Designing a nanobody against human CRTAM

The target is human cytotoxic and regulatory T-cell molecule (CRTAM): MGSLTNHTETITVEEGQTLTLKCVTSLRKNSSLQWLTPSGFTIFLNEYPVLKNSKYQLLHHSANQLSITVPNVTLQDEGVYKCLHYSDSVSTKEVKVIVLATMKGEFCRYPSHWRPLEHHHHHH

The starting nanobody, numbered sequentially along its chain, is: EVQLVESGGGVVQPGGSLRLSCAASGSILSAIAMAWYRQAPGKQRELVALITESGPSFSADSVKGRFTISRVNAKDTVYLQMNSLRPEDTALYYCYMYFGGGSDELDYWGQGTLVTVSS

A model of the two together, with the target as the first chain:
Amino acid sequence: MGSLTNHTETITVEEGQTLTLKCVTSLRKNSSLQWLTPSGFTIFLNEYPVLKNSKYQLLHHSANQLSITVPNVTLQDEGVYKCLHYSDSVSTKEVKVIVLATMKGEFCRYPSHWRPLEHHHHHH
Amino acid sequence: EVQLVESGGGVVQPGGSLRLSCAASGSILSAIAMAWYRQAPGKQRELVALITESGPSFSADSVKGRFTISRVNAKDTVYLQMNSLRPEDTALYYCYMYFGGGSDELDYWGQGTLVTVSS
């Protein structure tokens, strides 16, 4: 990998699974790597967590790699994550994350029609 | 559009201190990263220090313990405090700001302020 490219990668992950975000760059002196949430907040700067009280975890950090995980993915984790590489110049990588809902475990939660499933009506 | 204006450079003796300022023409509240870069004659531009939107920062190994980056959002300004200056710190120092994070990605570079460390 010669440098951080300006391409969009797409990752599909099922709800409840672990998402892995890998950012691999060329080796550079005095460089920094940064992961951003879809909302634009810094998750990690190098090996140091920035976003407080978050579920993001460091998987690997080196001079040319910053990889993080998002355990127990929910639909709210969907979006475009960005990795920034600060070297003699600044470049970006975008990762579009699509989260697939678990169909077998869902209950219908419409406000006007909520009812317990086990209390269905008698025959009359 | 945001413009970045650096100031505070000058000539200083080895062991001296300088404080660089980078004033933005607009709000820096949405700046995701702010950084100081430097370029000495005949060398590649290099990252010196970087600060995130919430405060955590990075400094290059060559300046760790001597240089401190900080930001003051109310003044739309980022600073570089340079202590224990050495001749090898002589360079043109540039401010950089990144305002990306959503669908609109914007970055800006200043024109630089010259720091000369000589006896």
């Amino acid at each position: 990998m010669g440098s951080l490219t300006n391409h969009t990668e797409t990752i599909t992950v099922e709800e409840g699974q672990t998402l892995t975000l890998k950012c691999v760059t060329s080796l550079r002196k005095n460089s920094s790597l940064q992961w951003l949430t879809p909302s634009g907040f810094t998750i990690f700067l190098n090996e140091y967590p920035v976003l407080k009280n978050s579920k993001y975890q460091l998987l690997h950090h080196s001079a040319n790699q910053l990889s993080i995980t998002v355990p127990n993915v929910t639909l709210q984790d969907e979006g475009v994550y960005k990795c920034l590489h600060y070297s003699d110049s600044v470049s970006t990588k975008e990762v579009k994350v699509i989260v697939l809902a678990t169909m077998k475990g869902e209950f219908c939660r419409y406000p006007s029609h909520w009812r317990p499933l086990e209390h269905h009506h008698h025959h009359h | 559009e945001v413009q970045l204006v650096e100031s505070g450079g000058g000539v200083v003796q080895p062991g001296g201190s300088l404080r660089l300022s980078c004033a933005a023409s607009g709000s820096i509240l949405s700046a995701i990263a702010m950084a100081w870069y430097r370029q000495a004659p005949g060398k590649q531009r290099e990252l010196v220090a970087l600060i995130t939107e919430s405060g955590p920062s990075f400094s290059a190994d060559s300046v760790k313990g001597r240089f401190t980056i900080s930001r003051v959002n109310a003044k739309d300004t980022v600073y570089l405090q340079m202590n224990s200056l050495r001749p090898e710190d002589t360079a043109l120092y540039y401010c950089y700001m990144y305002f990306g994070g959503g669908s609109d990605e914007l970055d800006y570079w200043g024109q630089g302020t010259l720091v000369t460390v000589s006896s």

All structures here are models, and every effect on binding is computed from them rather than measured.

1. What do Ser57→Gly + Tyr96→Phe, in the binder's CDR2 and CDR3, do to the starting design? Result: Predicted binding is reduced, and the starting design stays. Ser57 only grazes target Leu45, and glycine has no lasting contact. Phe96 packs against target Tyr86 and Val90 just as the tyrosine does. Elsewhere, the backbone of binder Ile32 gains a hydrogen bond to target Gln34, and binder Leu47 reaches target Asn30, so the contacts do not explain the loss. A more flexible CDR2 or the missing tyrosine hydroxyl could be responsible, but this step cannot separate them.

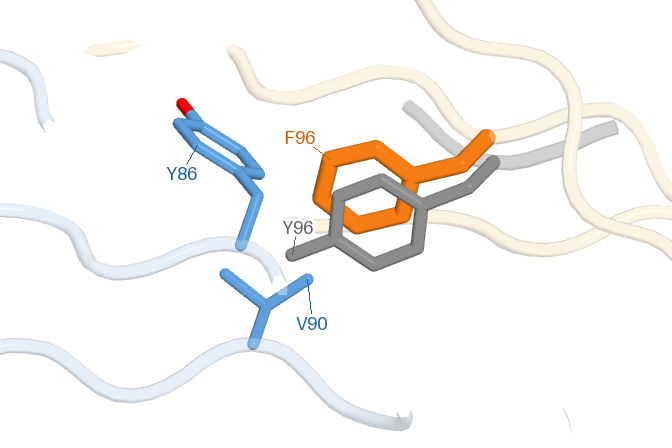
Tyr96→Phe beside target Tyr86 and Val90, with the old side chain in gray, the new one in orange and target residues in blue. Only one of the repeated predictions is pictured each time, with dashes for its possible hydrogen bonds; the text goes by what most predictions agree on, which may be fewer bonds.

2. How does Leu50→Lys in CDR2 compare with the starting design? Result: It underperforms in silico by a wide margin and is dropped. Leu50 rests on target Leu45 and Tyr86, a hydrophobic patch on the strands. With lysine, the model cannot place the binder reliably, so there are no new contacts to read. Lysine is longer than leucine and carries a charge that is costly to bury, and it probably fits this patch poorly.

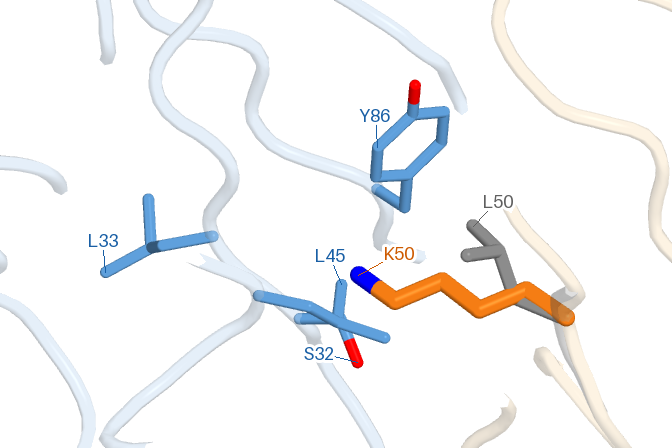
Leu50→Lys, with the variant overlaid on the earlier design's pose, near target Ser32, Leu33, Leu45 and Tyr86.

3. What happens with Leu50→Phe at the same CDR2 position? Result: Predicted binding is greatly reduced, so Leu50 stays. Again no trustworthy arrangement of the complex emerges. Phenylalanine is hydrophobic, so that property alone is not enough beside target Leu45 and Tyr86. The site seems to call for the compact, branched shape of leucine over a broad, rigid ring.

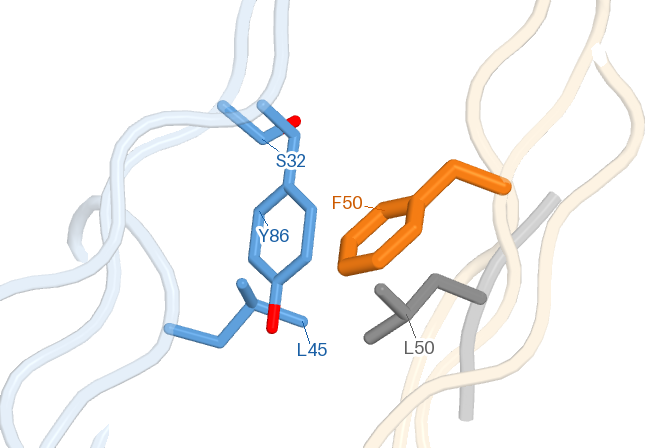
Leu50→Phe with target Ser32, Leu45 and Tyr86.

4. What is the effect of Glu53→Asp in CDR2? Result: The variant underperforms the starting design in silico and is set aside. Glu53 hydrogen-bonds to both the side chain and the backbone of Thr42, in a target loop. Aspartate keeps the side-chain bond but loses the one to the backbone. The charge is the same and the side chain is one methylene shorter, which suggests that reach matters here.

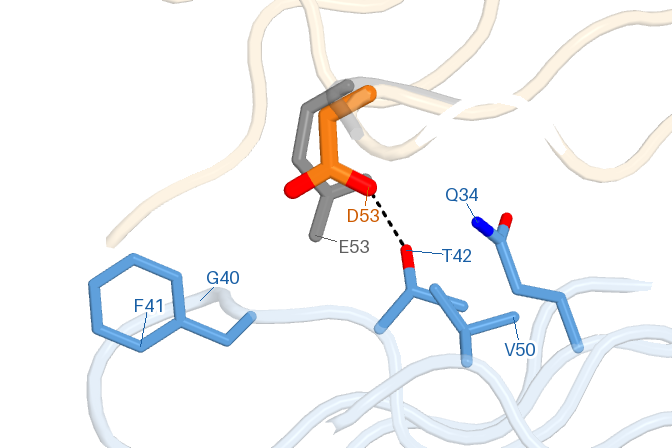
Glu53→Asp with target Gln34, Gly40, Phe41, Thr42 and Val50.

5. How does the CDR2 pair Glu53→His + Phe58→Met fare? Result: Predicted binding is sharply reduced, and neither substitution is kept. His53 makes no persistent contact, so the hydrogen bonds to target Thr42 vanish. Phe58 lies against target Ser32, whereas the flexible methionine turns to target Leu45. Binder Ile32 picks up target Gly40, but binder Thr52, Ala60 and Tyr96 lose their packing on target Leu45, Asn30 and Tyr86, respectively. The loss at Thr42 is a plausible contributor, though the two substitutions cannot be judged separately.

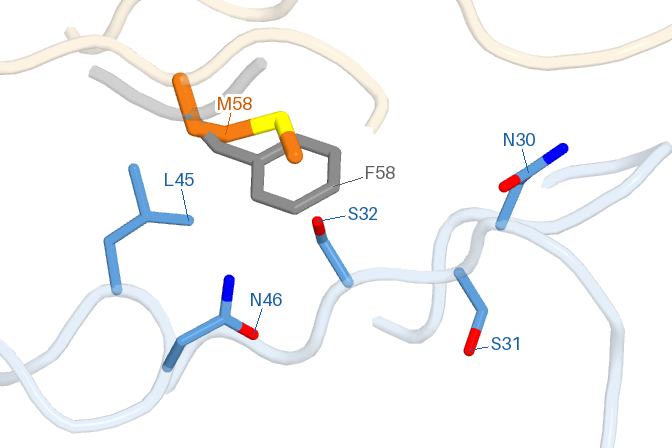
Phe58→Met with target Asn30, Ser31, Ser32, Leu45 and Asn46.

6. What does Pro56→Lys do in CDR2? Result: In silico, it falls far below the starting design, which is retained. Pro56 packs against Val50 in a target loop, and the lysine variant has no dependable placement on the target. A long, charged side chain is probably a poor partner for that small hydrophobic spot. Removing proline may also change how the binder's loop bends.

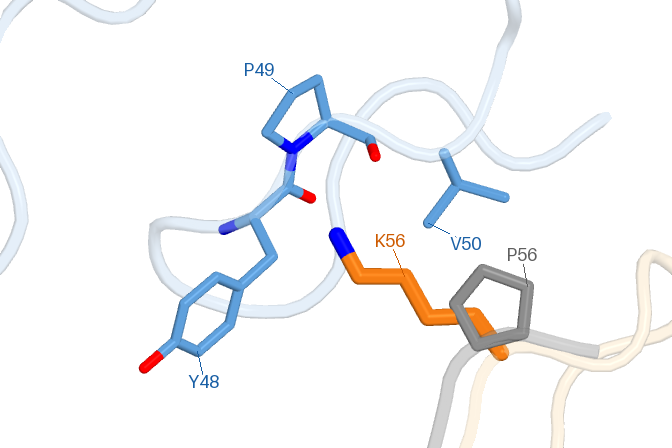
Pro56→Lys, with the variant overlaid on the earlier design's pose, near target Tyr48, Pro49 and Val50.

7. How does the binder respond to Leu50→Tyr in CDR2? Result: Predicted binding is heavily reduced, and the substitution is discarded. The model gives no reliable complex to replace the one in which Leu50 meets target Leu45 and Tyr86. Tyrosine brings the bulk of phenylalanine plus a hydroxyl that needs a partner. Together with steps 2 and 3, this points to a snug site with little room for anything longer or wider than leucine.

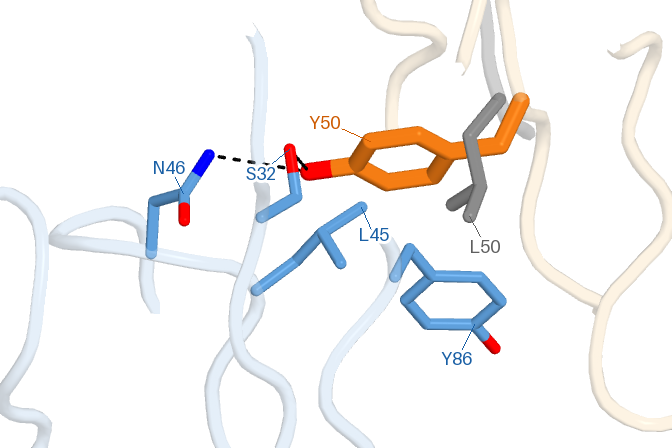
Leu50→Tyr with target Ser32, Leu45, Asn46 and Tyr86.

8. What comes of Phe58→Tyr in CDR2? Result: The variant badly underperforms in silico, so the starting design remains the best design so far. Phe58 packs on target Ser32, and with tyrosine the binder's position becomes uncertain. The only chemical difference is a hydroxyl, and the contacts do not explain so large an effect. It would be unsafe to conclude that the hydroxyl cannot fit.

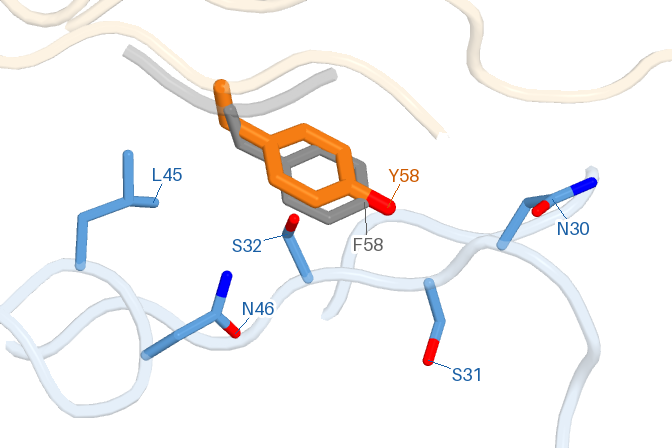
Phe58→Tyr, with the variant overlaid on the earlier design's pose, near target Asn30, Ser31, Ser32, Leu45 and Asn46.

9. What is the effect of Asp107→Gln in CDR3? Result: Predicted binding is improved, and this variant becomes the best design so far. Asp107 has no regular partner on the target, while Gln107 packs against Leu4 near the target's N-terminus. Glutamine is longer and uncharged, which probably lets it lie against a hydrophobic side chain more comfortably than a short carboxylate can. Gln107 is carried forward.

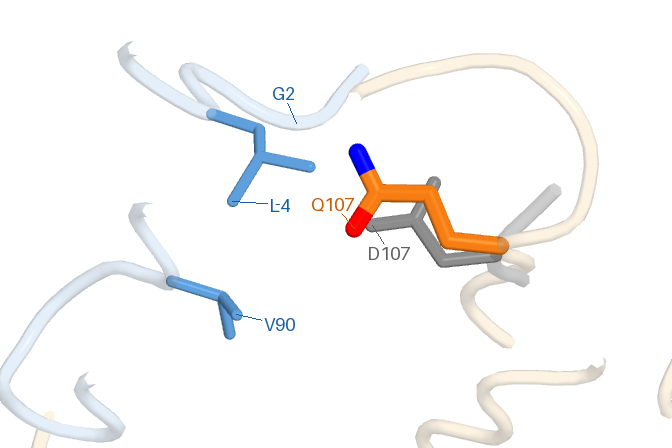
Asp107→Gln with target Gly2, Leu4 and Val90.

10. How do Glu53→His + Asp104→Gln, in CDR2 and CDR3, compare with the Gln107 design? Result: The pair underperforms in silico and is not adopted. Histidine again gives up the hydrogen bonds to target Thr42, along with the packing that Glu53 makes there in this design. Asp104 only brushes target Leu4, and Gln104 has no consistent contact. Binder Glu105 gains packing on target Leu4, and binder Gln107 gains a hydrogen bond to the backbone of target Gly2, but these evidently do not compensate. Histidine is never tested alone, yet steps 4, 5 and 10 all fit the idea that glutamate's hold on Thr42 matters.

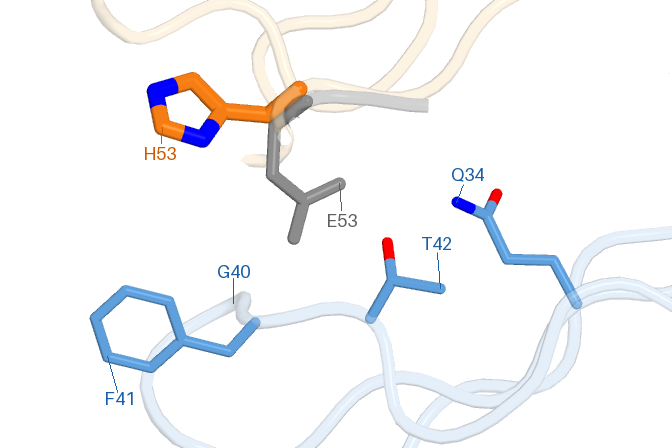
Glu53→His with target Gln34, Gly40, Phe41 and Thr42.

11. What happens with Leu50→Tyr + Gln107→Leu, in CDR2 and CDR3? Result: Predicted binding is much reduced, and the Gln107 design stands. The binder docks in a different way. Tyr50 touches target Ser32 and Leu45 and no longer meets Tyr86. Position 107 leaves target Leu4, and the leucine packs on target Pro49, Val50 and Lys52, with a hydrogen bond from its backbone to Lys52. These contacts belong to another arrangement, so they say little about leucine at the original site. Tyr50 is the likelier cause, since it is enough for a large loss in step 7.

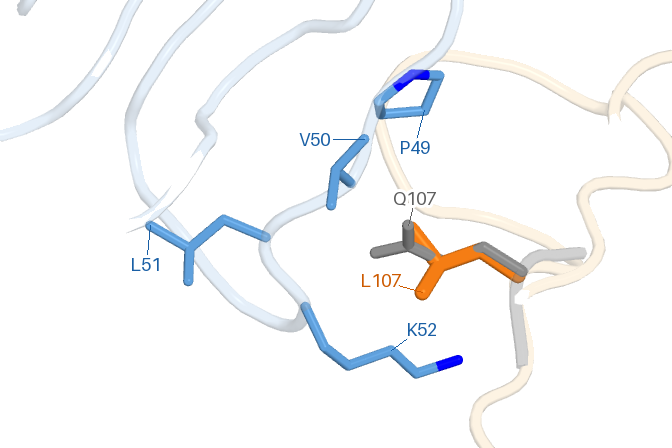
Gln107→Leu, with the old binder overlaid on the new pose, near target Pro49, Val50, Leu51 and Lys52.

12. What does Leu106→Ser do in CDR3? Result: Predicted binding is essentially unchanged, and Leu106 is kept. Neither side chain stays in touch with the target in these models, which probably explains why a hydrophobic residue can give way to a small polar one. Binder Ile32 gains its backbone hydrogen bond to target Gln34, and binder Gln107 packs on target Gly2, without a clear benefit.

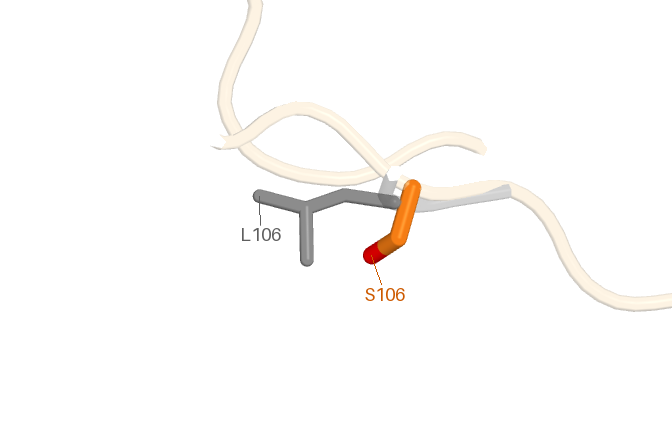
Leu106→Ser, with no target residue close enough to be drawn.

13. How does Phe58→Tyr + Gly102→Trp, in CDR2 and CDR3, fare? Result: The variant is about level with the best design so far in silico and does not replace it. Here Phe58 packs on target Asn30 and Ser32, and tyrosine keeps these contacts while adding Ser31. Gly102 lies at the fringe of target Lys82 and Glu94, whereas tryptophan packs on target Ser39. Binder Leu47 also gains target Asn30. Tyrosine can therefore fit at position 58, despite step 8. Gln107 or Trp102 may offset a cost, but both are new since that step, so the reason is unresolved.

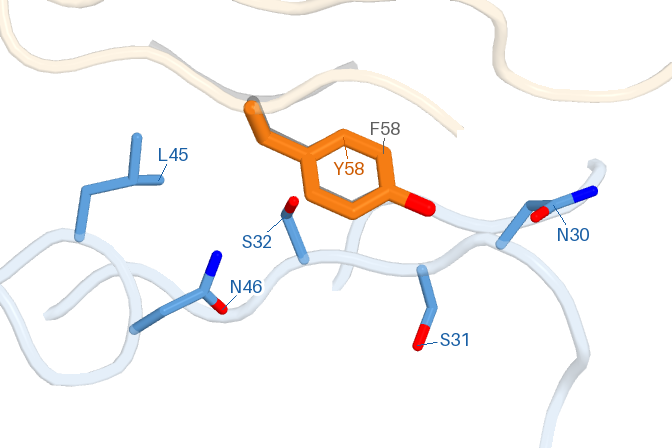
Phe58→Tyr with target Asn30, Ser31, Ser32, Leu45 and Asn46.

14. What is the effect of Pro56→Tyr + Gln107→Ile, in CDR2 and CDR3? Result: Predicted binding is steeply reduced, and both substitutions are dropped. Tyr56 keeps target Val50 and adds Tyr48, while Ile107 packs on target Leu4 as glutamine does. The losses appear elsewhere: binder Ala33, Glu53 and Phe58 stop packing on target Tyr86, Thr42 and Asn30, respectively. A bulky ring at position 56 may push the binder away from these partners, although isoleucine could also contribute.

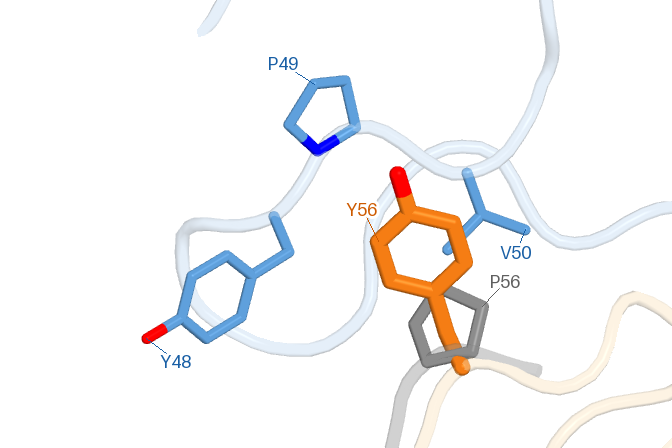
Pro56→Tyr with target Tyr48, Pro49 and Val50.

15. How does Pro56→Val + Tyr98→Leu, in CDR2 and CDR3, compare with the Gln107 design? Result: It outperforms that design in silico, and both substitutions are kept. Val56 retains proline's contact with target Val50 and adds Leu45. Leu98 retains tyrosine's contact with target Leu84 and adds Leu4. Binder Ile32 and Ser103 gain hydrogen bonds from their backbones to target Gln34 and Lys82, respectively, and binder Glu105 packs on target Leu36. Compact aliphatic side chains may let the surfaces settle closer together, but neither substitution can be credited alone. Proline itself is dispensable here, so size or charge seems a better explanation for steps 6 and 14.

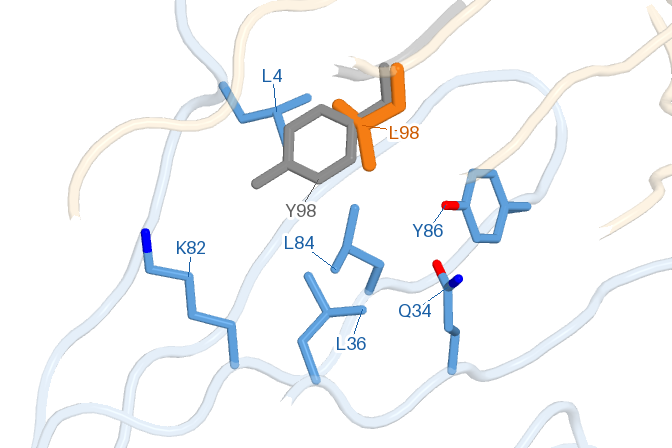
Tyr98→Leu with target Leu4, Gln34, Leu36, Lys82, Leu84 and Tyr86.

The best design overall carries Pro56→Val + Tyr98→Leu + Asp107→Gln. Its predicted binding is improved over the start, and its interface is modeled with confidence. Its sequence is: EVQLVESGGGVVQPGGSLRLSCAASGSILSAIAMAWYRQAPGKQRELVALITESGVSFSADSVKGRFTISRVNAKDTVYLQMNSLRPEDTALYYCYMLFGGGSDELQYWGQGTLVTVSS

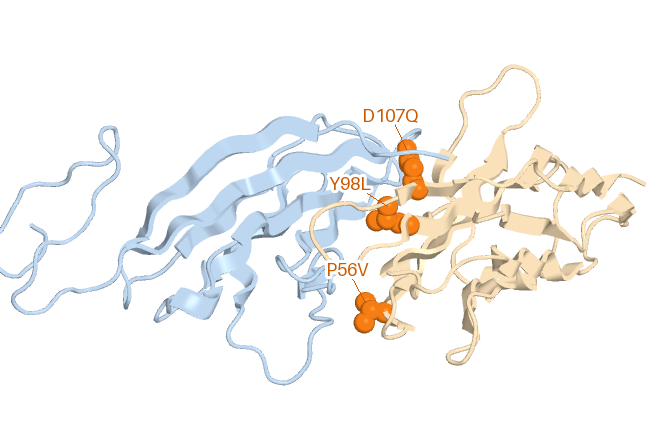
The whole final complex, with the target in pale blue, the binder in pale orange and the side chains that differ from the start as orange spheres.

For this target, the predictions favor closely fitted hydrophobic side chains surrounded by polar contacts. Binder position 50 needs leucine, of the residues tried, against target Leu45 and Tyr86. Position 53 favors glutamate, long enough to reach both the side chain and backbone of target Thr42. Position 56 suits a small nonpolar residue beside target Val50, and valine there works well together with Leu98 against target Leu4 and Leu84. At position 107, neutral glutamine is preferred to aspartate next to target Leu4. Phenylalanine is the safer choice at position 58, over target Asn30 and Ser32, while position 106 tolerates serine.

The final model also rests on binder Tyr96 against target Tyr86 and Val90, binder Ile32 against target Leu36, and a salt bridge from binder Glu105 to target Lys82. Framework residues Tyr37, Gln44 and Arg45 hydrogen-bond to the target loop at Ser87 and Asp88. None of these is tested alone. The predictions argue against lysine or aromatic rings at position 50, lysine and probably tyrosine at position 56, and aspartate or probably histidine at position 53.